The target is a core-binding (CB) domain-containing protein from Marinobacter, and the sequence used may represent a single domain. Its site spans helices and adjoining loops and is rich in charged residues.

Target sequence: MSKSPFLQSVRTEIRTKQYSYRTEKTYLYWVRQFILFNDKKHPEVMGNREIERFLNHLAVNRGVSPATQNQALCAIIFLYKNVLKREIENLHYKMSKTPRRILFATLLPPSY

Starting antibody Fv: VH: QVQLVQSGAEVKKPGASVKVSCKASGYTFTKHYMNWVRQAPGQGLEWMGEIGPRNGVTYYDEKFQGRVTMTRDTSISTAYMELSRLRSDDTAVYYCARLSDELYQSLDYWGQGTTVTVSS VL: DIQMTQSPSFLSASVGDRVTITCRASQSIDLGLAWYQQKPEKAPKRLIYKASTLSSGVPSRFSGSGSGTEFTLTISSLQPEDFATYYCQQDKHSPLTFGQGTKLEIK

A model of the two together, with the target as the first chain:
């Protein structure tokens, strides 16, 4: 991670927004998982289809909670909006079921 | 020049499995997803799924989830699609097709197709 | 899933005619559309991607236009070798989806 210029740029943008260290770790985790899931494609050449596949995978194949899926979504939206300067709109994906009590971030940006 | 060469035609009975291969040449195999598309006789094109060549991660259409397995062997630049529990309506031509390495992603090169016939 | 609807389903035309095939997406796909040509007993061949970009080696009589939900494929002067079935395909959303096809017959 520390050797990737792109992931370093993501970390820099998170710190510029003065997000917590916990948010930094969480966002970098999801950005890395998103890239690895998509065969190490650079996010600049990815779009709705890659994001939708990843979110669907989290819901269907990994069975993550709705809160966890939302956390991944927030990280990805931050990546595109703040790092890549590209808005992602009209995402079509499967919402996770609510299998257990697990409390994570909502669709909103993490609180301070 | 990019070329995708598929394995030969197969005749199967209902309940069996089929595994189709797709050998790629003329490009860096690990730079492009491989997709599988089928076409029943007289019908249109039906996307089945795709596989990332480096990590082997797959994404399947819901219709085939649980019956299809896509794999690849990077050492011989070959992708595979296996469909299990065959039914007569699985009779089709099965194509491998390379996904372009662009933001707008389309199937820029196709294999010649493999006819799979499922009959009693 | 994004539904792709082509019209017409069948088309008969003469050599030299200008032919237009349309493709409609159930929701906006921006420029995320490709066109394929499939001749009998052959694999599909990509003609156009990104709505209007011509693939390498495709004759200039083929062109594509449109964005959002409505797209067209135009053949400006139909040739005998253009007898084929034409498919549109969207690549904006998962999963990839195809139109039902337009069969073009040459008189």
């Amino acid at each position: 991670m520390s050797k990737s210029p792109f992931l370093q740029s993501v970390r820099t943008e998170i710190r510029t927004k003065q997000y917590s260290y916990r948010t930094e770790k969480t966002y970098l985790y999801w950005v890395r998982q998103f890239i690895l899931f998509n065969d190490k494609k650079h996010p600049e050449v990815m779009g709705n289809r890659e994001i939708e596949r990843f979110l669907n995978h989290l819901a269907v194949n990994r069975g993550v909670s709705p809160a966890t899926q939302n956390q991944a979504l927030c990280a990805i939206i931050f990546l595109y909006k703040n790092v890549l300067k590209r808005e992602i709109e009209n995402l079509h994906y499967k919402m996770s079921k609510t299998p257990r009590r697990i409390l994570f971030a909502t669709l909103l940006p993490p609180s301070y | 020049q990019v070329q995708l060469v598929q394995s030969g035609a197969e005749v199967k009975k209902p309940g069996a499995s089929v595994k189709v291969s797709c050998k790629a040449s003329g490009y860096t195999f690990t730079k492009h997803y491989m997709n599988w598309v089928r076409q029943a006789p007289g019908q249109g094109l039906e996307w089945m799924g795709e596989i990332g060549p480096r990590n082997g991660v797959t994404y399947y259409d819901e219709k085939f989830q649980g019956r299809v397995t896509m794999t690849r062997d990077t050492s011989i630049s070959t992708a595979y699609m296996e469909l299990s529990r065959l039914r007569s309506d699985d009779t089709a031509v099965y194509y491998c097709a390379r996904l372009s390495d662009e933001l707008y992603q389309s199937l820029d090169y196709w294999g010649q197709g493999t006819t799979v016939t499922v009959s009693s | 899933d994004i539904q792709m609807t082509q019209s017409p389903s069948f088309l008969s035309a003469s050599v030299g005619d200008r032919v237009t095939i349309t493709c409609r997406a159930s929701q906006s796909i921006d420029l995320g559309l490709a066109w394929y040509q499939q001749k009998p007993e052959k694999a599909p061949k990509r003609l156009i991607y990104k709505a209007s970009t011509l693939s390498s080696g495709v004759p200039s009589r083929f062109s594509g236009s449109g964005s959002g939900t409505e797209f067209t494929l135009t053949i400006s002067s139909l040739q005998p070798e253009d007898f084929a079935t034409y498919y549109c395909q969207q690549d904006k959303h998962s999963p990839l989806t195809f139109g039902q096809g337009t069969k073009l017959e040459i008189k």

All structures and binding effects are computational predictions, not measurements. Numbering is sequential along each chain, and antibody residues are labelled heavy or light.

In the starting design, CDR-H2 meets the target loop around Asp39, with heavy Tyr33 alongside, and heavy Leu103 rests against target Val45 and Met46. Heavy Glu50 forms salt bridges with the helical target residues Arg49 and Arg53, while CDR-L3 covers target Asn48, Arg49, Glu52 and His92. This design is the first lead.

Candidate 1 changes heavy Tyr33 to Gln, heavy Asn55 to Ile, heavy Gln105 to Asn and light His93 to Lys, and computed binding goes down sharply. No reliable pose emerges. Losing the Tyr33 ring and the Asn55 hydrogen bonds to the backbone of target Leu36 and Phe37 may contribute, but the effects cannot be separated.

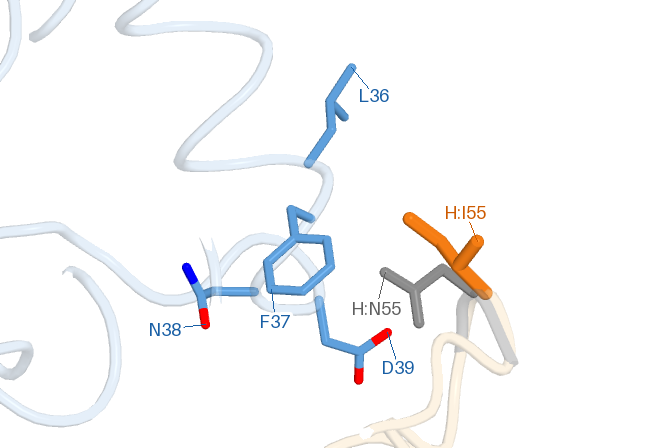
Heavy Asn55 (gray) to Ile (orange) is overlaid on the earlier pose, with target Leu36 through Asp39 in blue. Only one of the repeated predictions is pictured each time, with dashes for its possible hydrogen bonds; only those that persist from model to model count as bonds in the text.

Candidate 2, with heavy Gly52 to Glu and heavy Leu103 to Gly, ranks far worse. Its placement is uncertain. Glycine removes the CDR-H3 side chain that covered target Val45 and Met46, and the new glutamate could repel nearby target Asp39.

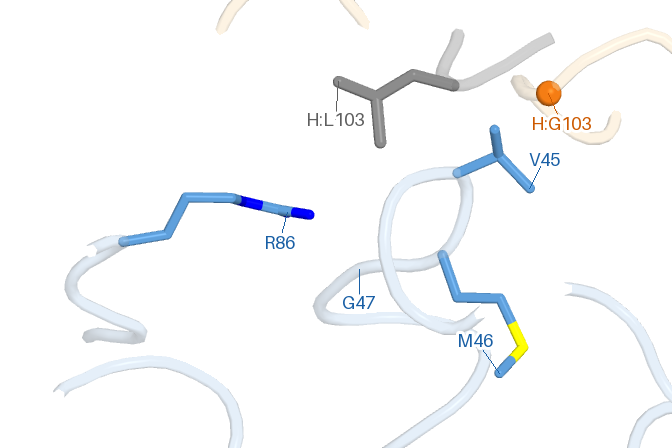
Heavy Leu103 to Gly is shown with target Val45, Met46, Gly47 and Arg86.

Changing heavy Pro53 to Asp and heavy Asn55 to Trp in candidate 3 is predicted to be harmful. The complex cannot be modelled with confidence. Plausibly, aspartate is unwelcome near target Asp39, and bulky tryptophan cannot reproduce the asparagine's hydrogen bonds to the target backbone.

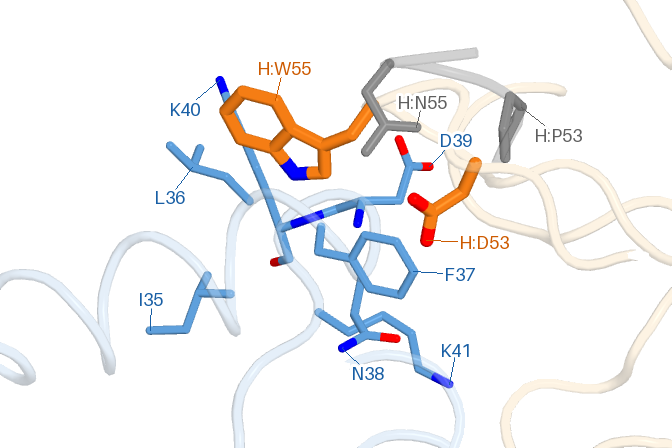
Heavy Asn55 to Trp and Pro53 to Asp are overlaid on the earlier pose beside target Ile35 through Lys41.

Candidate 4 combines heavy Tyr33 to Gln, heavy Asn55 to Arg, light Gln27 to Glu and light Asp91 to Gln, and predicted affinity decreases greatly. Without a dependable pose, the new contacts are unknown. One possible cause is removal of the aromatic ring that lay against target Asn38, Asp39 and Arg53.

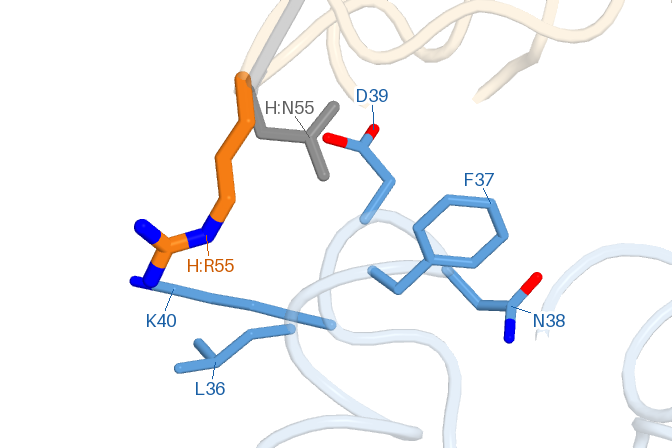
Heavy Asn55 to Arg is overlaid on the earlier pose near target Leu36 through Lys40.

Candidate 5 changes heavy Leu103 to Tyr and light Ser94 to Asp, and computed binding goes up substantially. The tyrosine trades target Val45 for Gly47 and Arg86 while keeping Met46. Light position 94, previously hydrogen-bonded through its backbone to target Glu52, now forms salt bridges with target Arg49 and Arg53. Charge complementarity probably helps, although neither substitution is tested alone. Both are carried forward in the current lead.

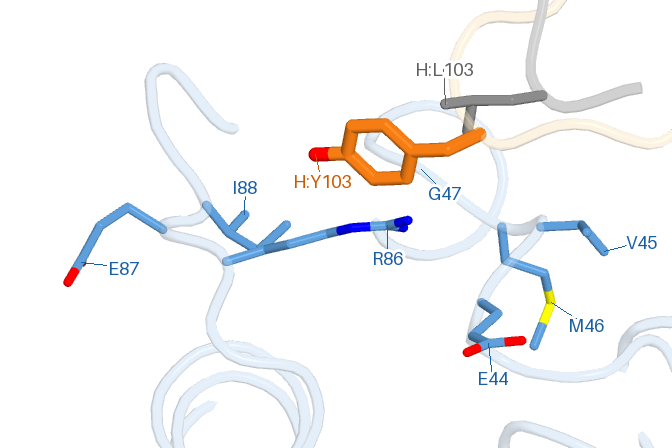
Heavy Leu103 to Tyr is shown with target Val45, Met46, Gly47 and Arg86.

In candidate 6, heavy Gly52 to Met, light Asp91 to Lys, light Asp94 to Arg and light Leu96 to Ile are together predicted to be strongly deleterious. No trustworthy pose results. Making both CDR-L3 acids basic presumably turns attraction to target Arg49 and Arg53 into repulsion.

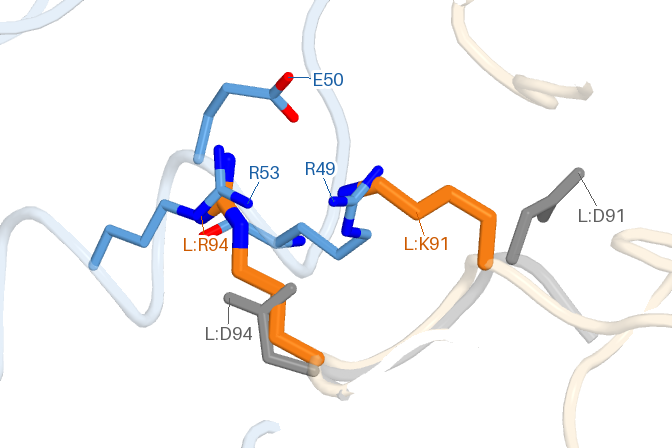
Light Asp94 to Arg and Asp91 to Lys are overlaid on the earlier pose with target Arg49, Glu50 and Arg53.

Candidate 7 carries heavy Arg54 to Trp and heavy Gln105 to Glu and ranks much worse than the current lead. Tryptophan still touches target Asp39, but heavy positions 54 and 55 lose their backbone hydrogen bonds to it. Where glutamine hydrogen-bonded to both target Arg49 and Glu50, glutamate pairs with the first but brings like charge close to the second, which may offset the salt bridge.

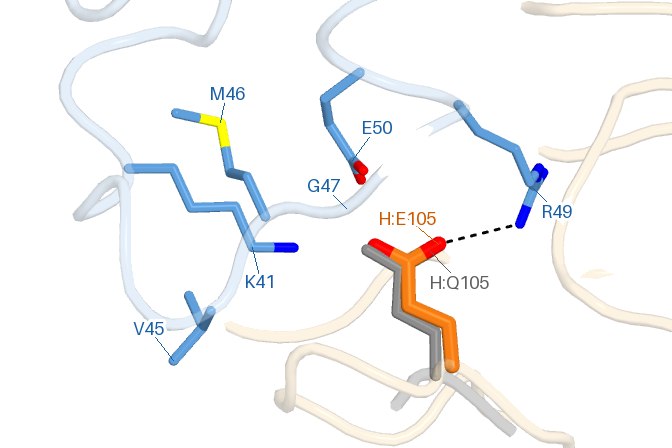
Heavy Gln105 to Glu is shown with target Lys41, Val45, Arg49 and Glu50.

With heavy Asn55 to Thr and heavy Tyr103 to Val in candidate 8, predicted affinity increases. Threonine retains the backbone hydrogen bond to target Asp39 and adds one from its hydroxyl, while heavy Tyr33 gains a bond to the backbone of target Asn38. Valine keeps target Arg86 but gives up Met46 and Gly47, so the polar gains may outweigh reduced packing. This candidate becomes the current lead.

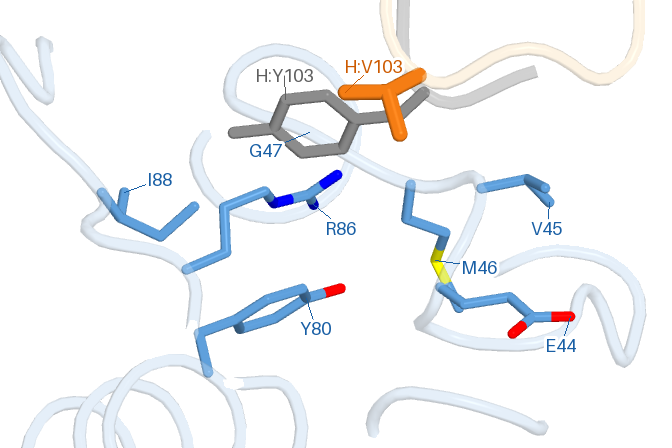
Heavy Tyr103 to Val is shown with target Val45, Met46, Gly47 and Arg86.

Candidate 9 changes heavy Arg54 to Gly and heavy Tyr59 to Glu, and computed binding goes down. Glycine preserves the backbone bond to target Asp39 but loses the arginine's packing there and its bond to the target Lys40 backbone. Glutamate, like the tyrosine, lies against target Arg53, forming no salt bridge that might compensate.

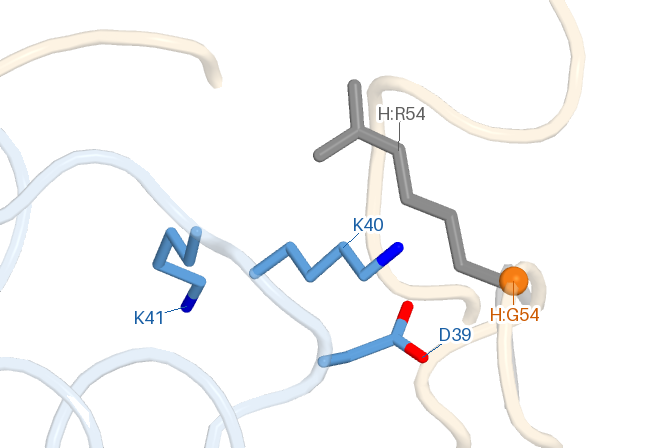
Heavy Arg54 to Gly is shown beside target Asp39, Lys40 and Lys41.

The pairing of heavy Arg54 to Asp with light Asp94 to Gln in candidate 10 is predicted to be very harmful. Heavy Asp54 keeps only the backbone bond and places an acid beside target Asp39. Light Gln94 replaces the salt bridges to target Arg49 and Arg53 with hydrogen bonds. Both changes probably worsen the charge match.

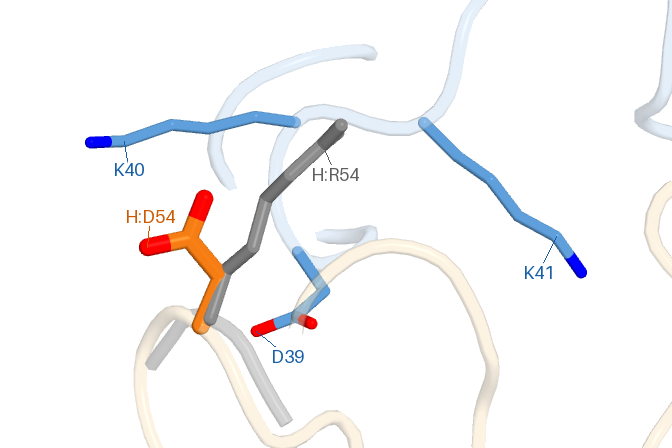
Heavy Arg54 to Asp is shown beside target Asp39, Lys40 and Lys41.

Candidate 11 introduces light Ser28 to Leu and light Leu96 to Glu, and predicted affinity decreases markedly. Light position 28 only grazes target Asn90 either way. Light Glu96 adds a salt bridge to the existing contact with target Arg49, but light Asp94 and heavy Gln105 lose their bonds to that arginine. The extra acid appears to compete for an already engaged partner.

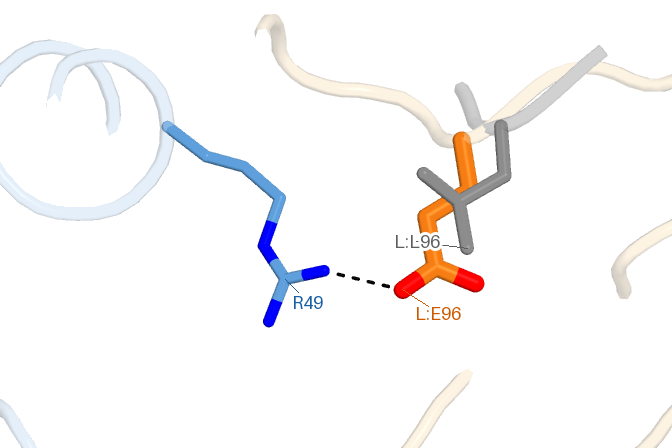
Light Leu96 to Glu is shown with target Arg49.

Candidate 12, with heavy Gly52 to Phe, Pro53 to Arg, Arg54 to Asn and Val57 to Asn, ranks worse. Heavy positions 52 and 53, formerly marginal, now reach target residues from Asn38 to Lys41. However, heavy position 57 leaves target Asp39, and heavy Thr55 loses its side-chain bond to it. The added bulk may disturb the fit of CDR-H2.

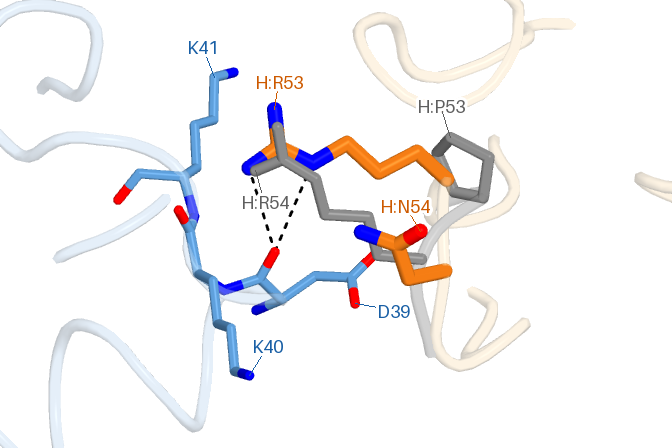
Heavy Arg54 to Asn and Pro53 to Arg are shown with target Asp39, Lys40 and Lys41.

Candidate 13 combines heavy Arg54 to Leu, heavy Asp101 to Asn, heavy Val103 to Leu and light Lys92 to Gln and is predicted to be neutral. Heavy Leu54 keeps the backbone bond to target Asp39 and rests against Asp39 and Lys40, suggesting that positive charge is dispensable here. Heavy positions 101 and 103 keep their contacts, while light position 92 exchanges target Asn48 for a backbone bond with Arg49. The current lead is retained.

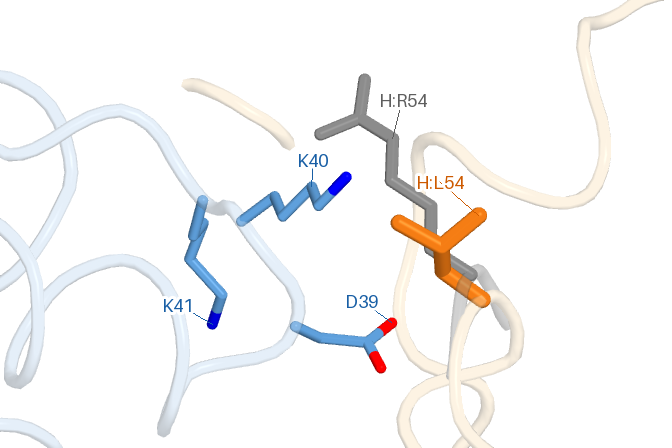
Heavy Arg54 to Leu is shown beside target Asp39, Lys40 and Lys41.

For candidate 14, heavy Gly52 to Thr with light Asp30 to Leu, computed binding goes down steeply. Leucine removes a like charge near target Glu89. Heavy Arg54 gains a salt bridge to target Asp39, but the hydrogen bonds to that residue from the Arg54 backbone and from heavy Thr55 disappear. A side chain at heavy position 52 may distort this loop.

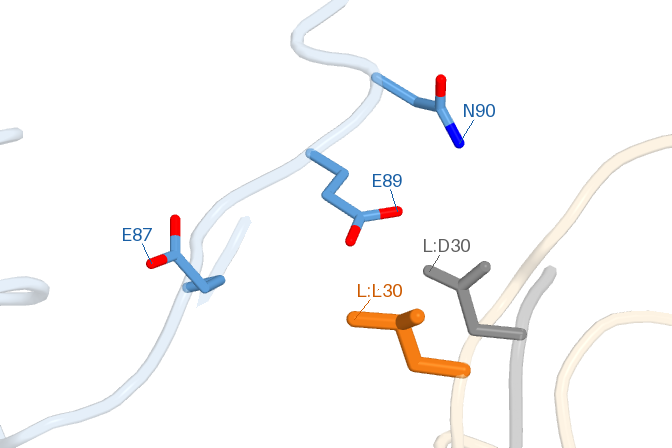
Light Asp30 to Leu is shown with target Glu87, Glu89 and Asn90.

Candidate 15 changes heavy Tyr33 to Leu, Thr55 to Leu, Tyr59 to Met and Leu99 to Asp and ranks far worse. The pose shifts, and none of the new residues holds a stable target contact. Removing the aromatic and hydroxyl groups that met target Asp39, Lys41 and Arg53 probably unseats the heavy chain. Light Asp94 also loses its salt bridge to target Arg53.

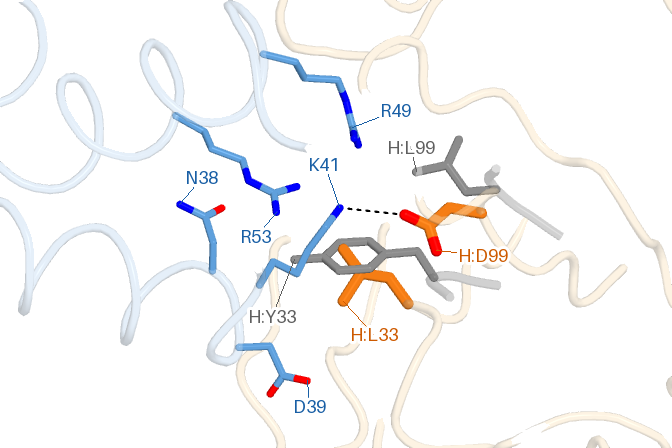
Heavy Tyr33 to Leu and Leu99 to Asp are shown with target Asn38, Asp39, Lys41, Arg49 and Arg53.

In candidate 16, heavy Pro53 to Leu, heavy Arg54 to Leu, heavy Val103 to Tyr and light His93 to Tyr are jointly predicted to be beneficial. Heavy Leu53 has the backbone NH that proline lacks and gains a backbone hydrogen bond to target Asp39, while heavy Leu54 keeps its own. Heavy Tyr103 adds target Val45 and Met46 to the Arg86 contact. Light Tyr93 trades a hydrogen bond to target Glu52 for packing against Asn48 and Glu52 and a bond to the target Asn90 backbone. These gains apparently outweigh the hydrogen bonds that heavy Gln105 loses as it turns to target Lys41. All four substitutions enter the current lead.

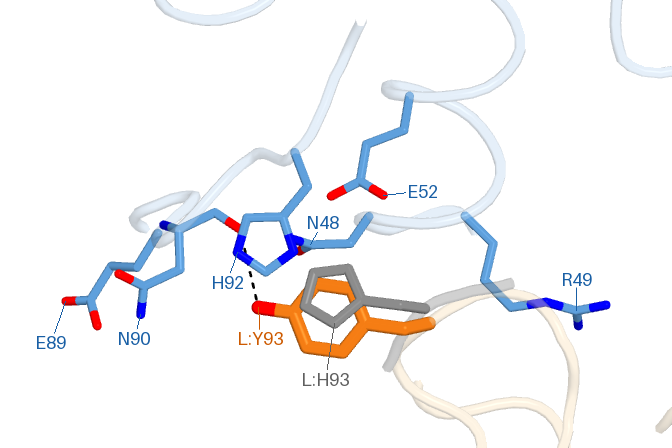
Light His93 to Tyr is shown with target Asn48, Glu52, Asn90 and His92.

Candidate 17 carries heavy Tyr33 to Phe, heavy Gln105 to Ser, light Ile29 to Val and light Asp30 to Ser, and predicted affinity is essentially unchanged. Phenylalanine loses the bond to target Asn38 but still covers Asp39 and Lys41, suggesting that the ring matters more than the hydroxyl. Heavy Ser105 gives up target Lys41, light position 29 stays off the interface, and light Ser30 removes the like charge near target Glu89. Losses and gains may cancel, and none of these substitutions is kept.

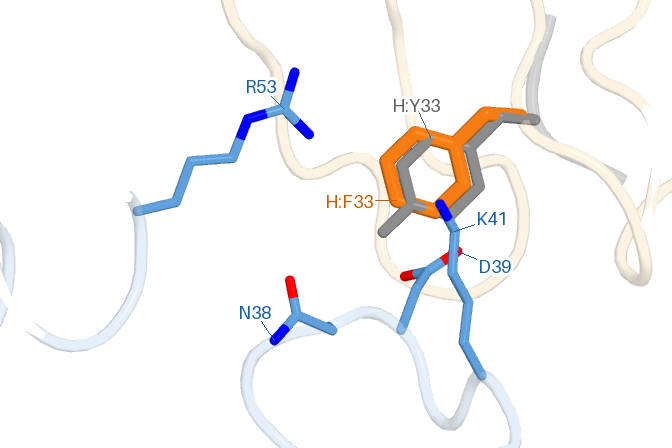
Heavy Tyr33 to Phe is shown with target Asn38, Asp39, Lys41 and Arg53.

Candidate 16 is the best design overall, ranking far better than the start with a confidently modelled interface. It carries heavy Leu53, Leu54, Thr55 and Tyr103 and light Tyr93 and Asp94.

Final antibody Fv: VH: QVQLVQSGAEVKKPGASVKVSCKASGYTFTKHYMNWVRQAPGQGLEWMGEIGLLTGVTYYDEKFQGRVTMTRDTSISTAYMELSRLRSDDTAVYYCARLSDEYYQSLDYWGQGTTVTVSS VL: DIQMTQSPSFLSASVGDRVTITCRASQSIDLGLAWYQQKPEKAPKRLIYKASTLSSGVPSRFSGSGSGTEFTLTISSLQPEDFATYYCQQDKYDPLTFGQGTKLEIK

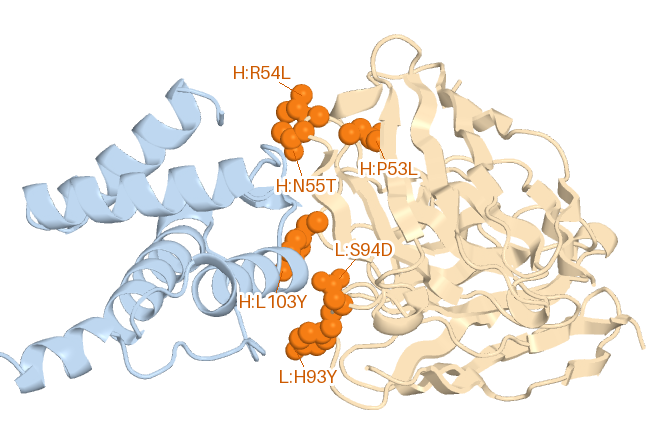
The final complex shows the target in pale blue and the antibody in pale orange, with side chains that differ from the start as orange spheres.

The predictions favor a binder that surrounds target Asp39 with hydrogen-bond donors and meets target Arg49 and Arg53 with acids, although every single-position preference is inferred from combined substitutions. Around target Asp39, they favor an aromatic ring at heavy 33, glycine at heavy 52, leucine with its free backbone NH at heavy 53, leucine or arginine at heavy 54, and a small polar residue such as threonine at heavy 55. Heavy Glu50 and light Asp94 supply the acids, flanked by packing from heavy Tyr59 and light Leu96. Tyrosine suits light 93, and heavy 103 accepts tyrosine, valine or leucine near target Arg86.

The predictions disfavor side chains at heavy 52, bulky or nonpolar residues at heavy 55, acids beside target Asp39 or Glu50, and neutralizing or reversing light Asp94. They also argue against crowding more acids around target Arg49, where a new salt bridge can displace existing bonds.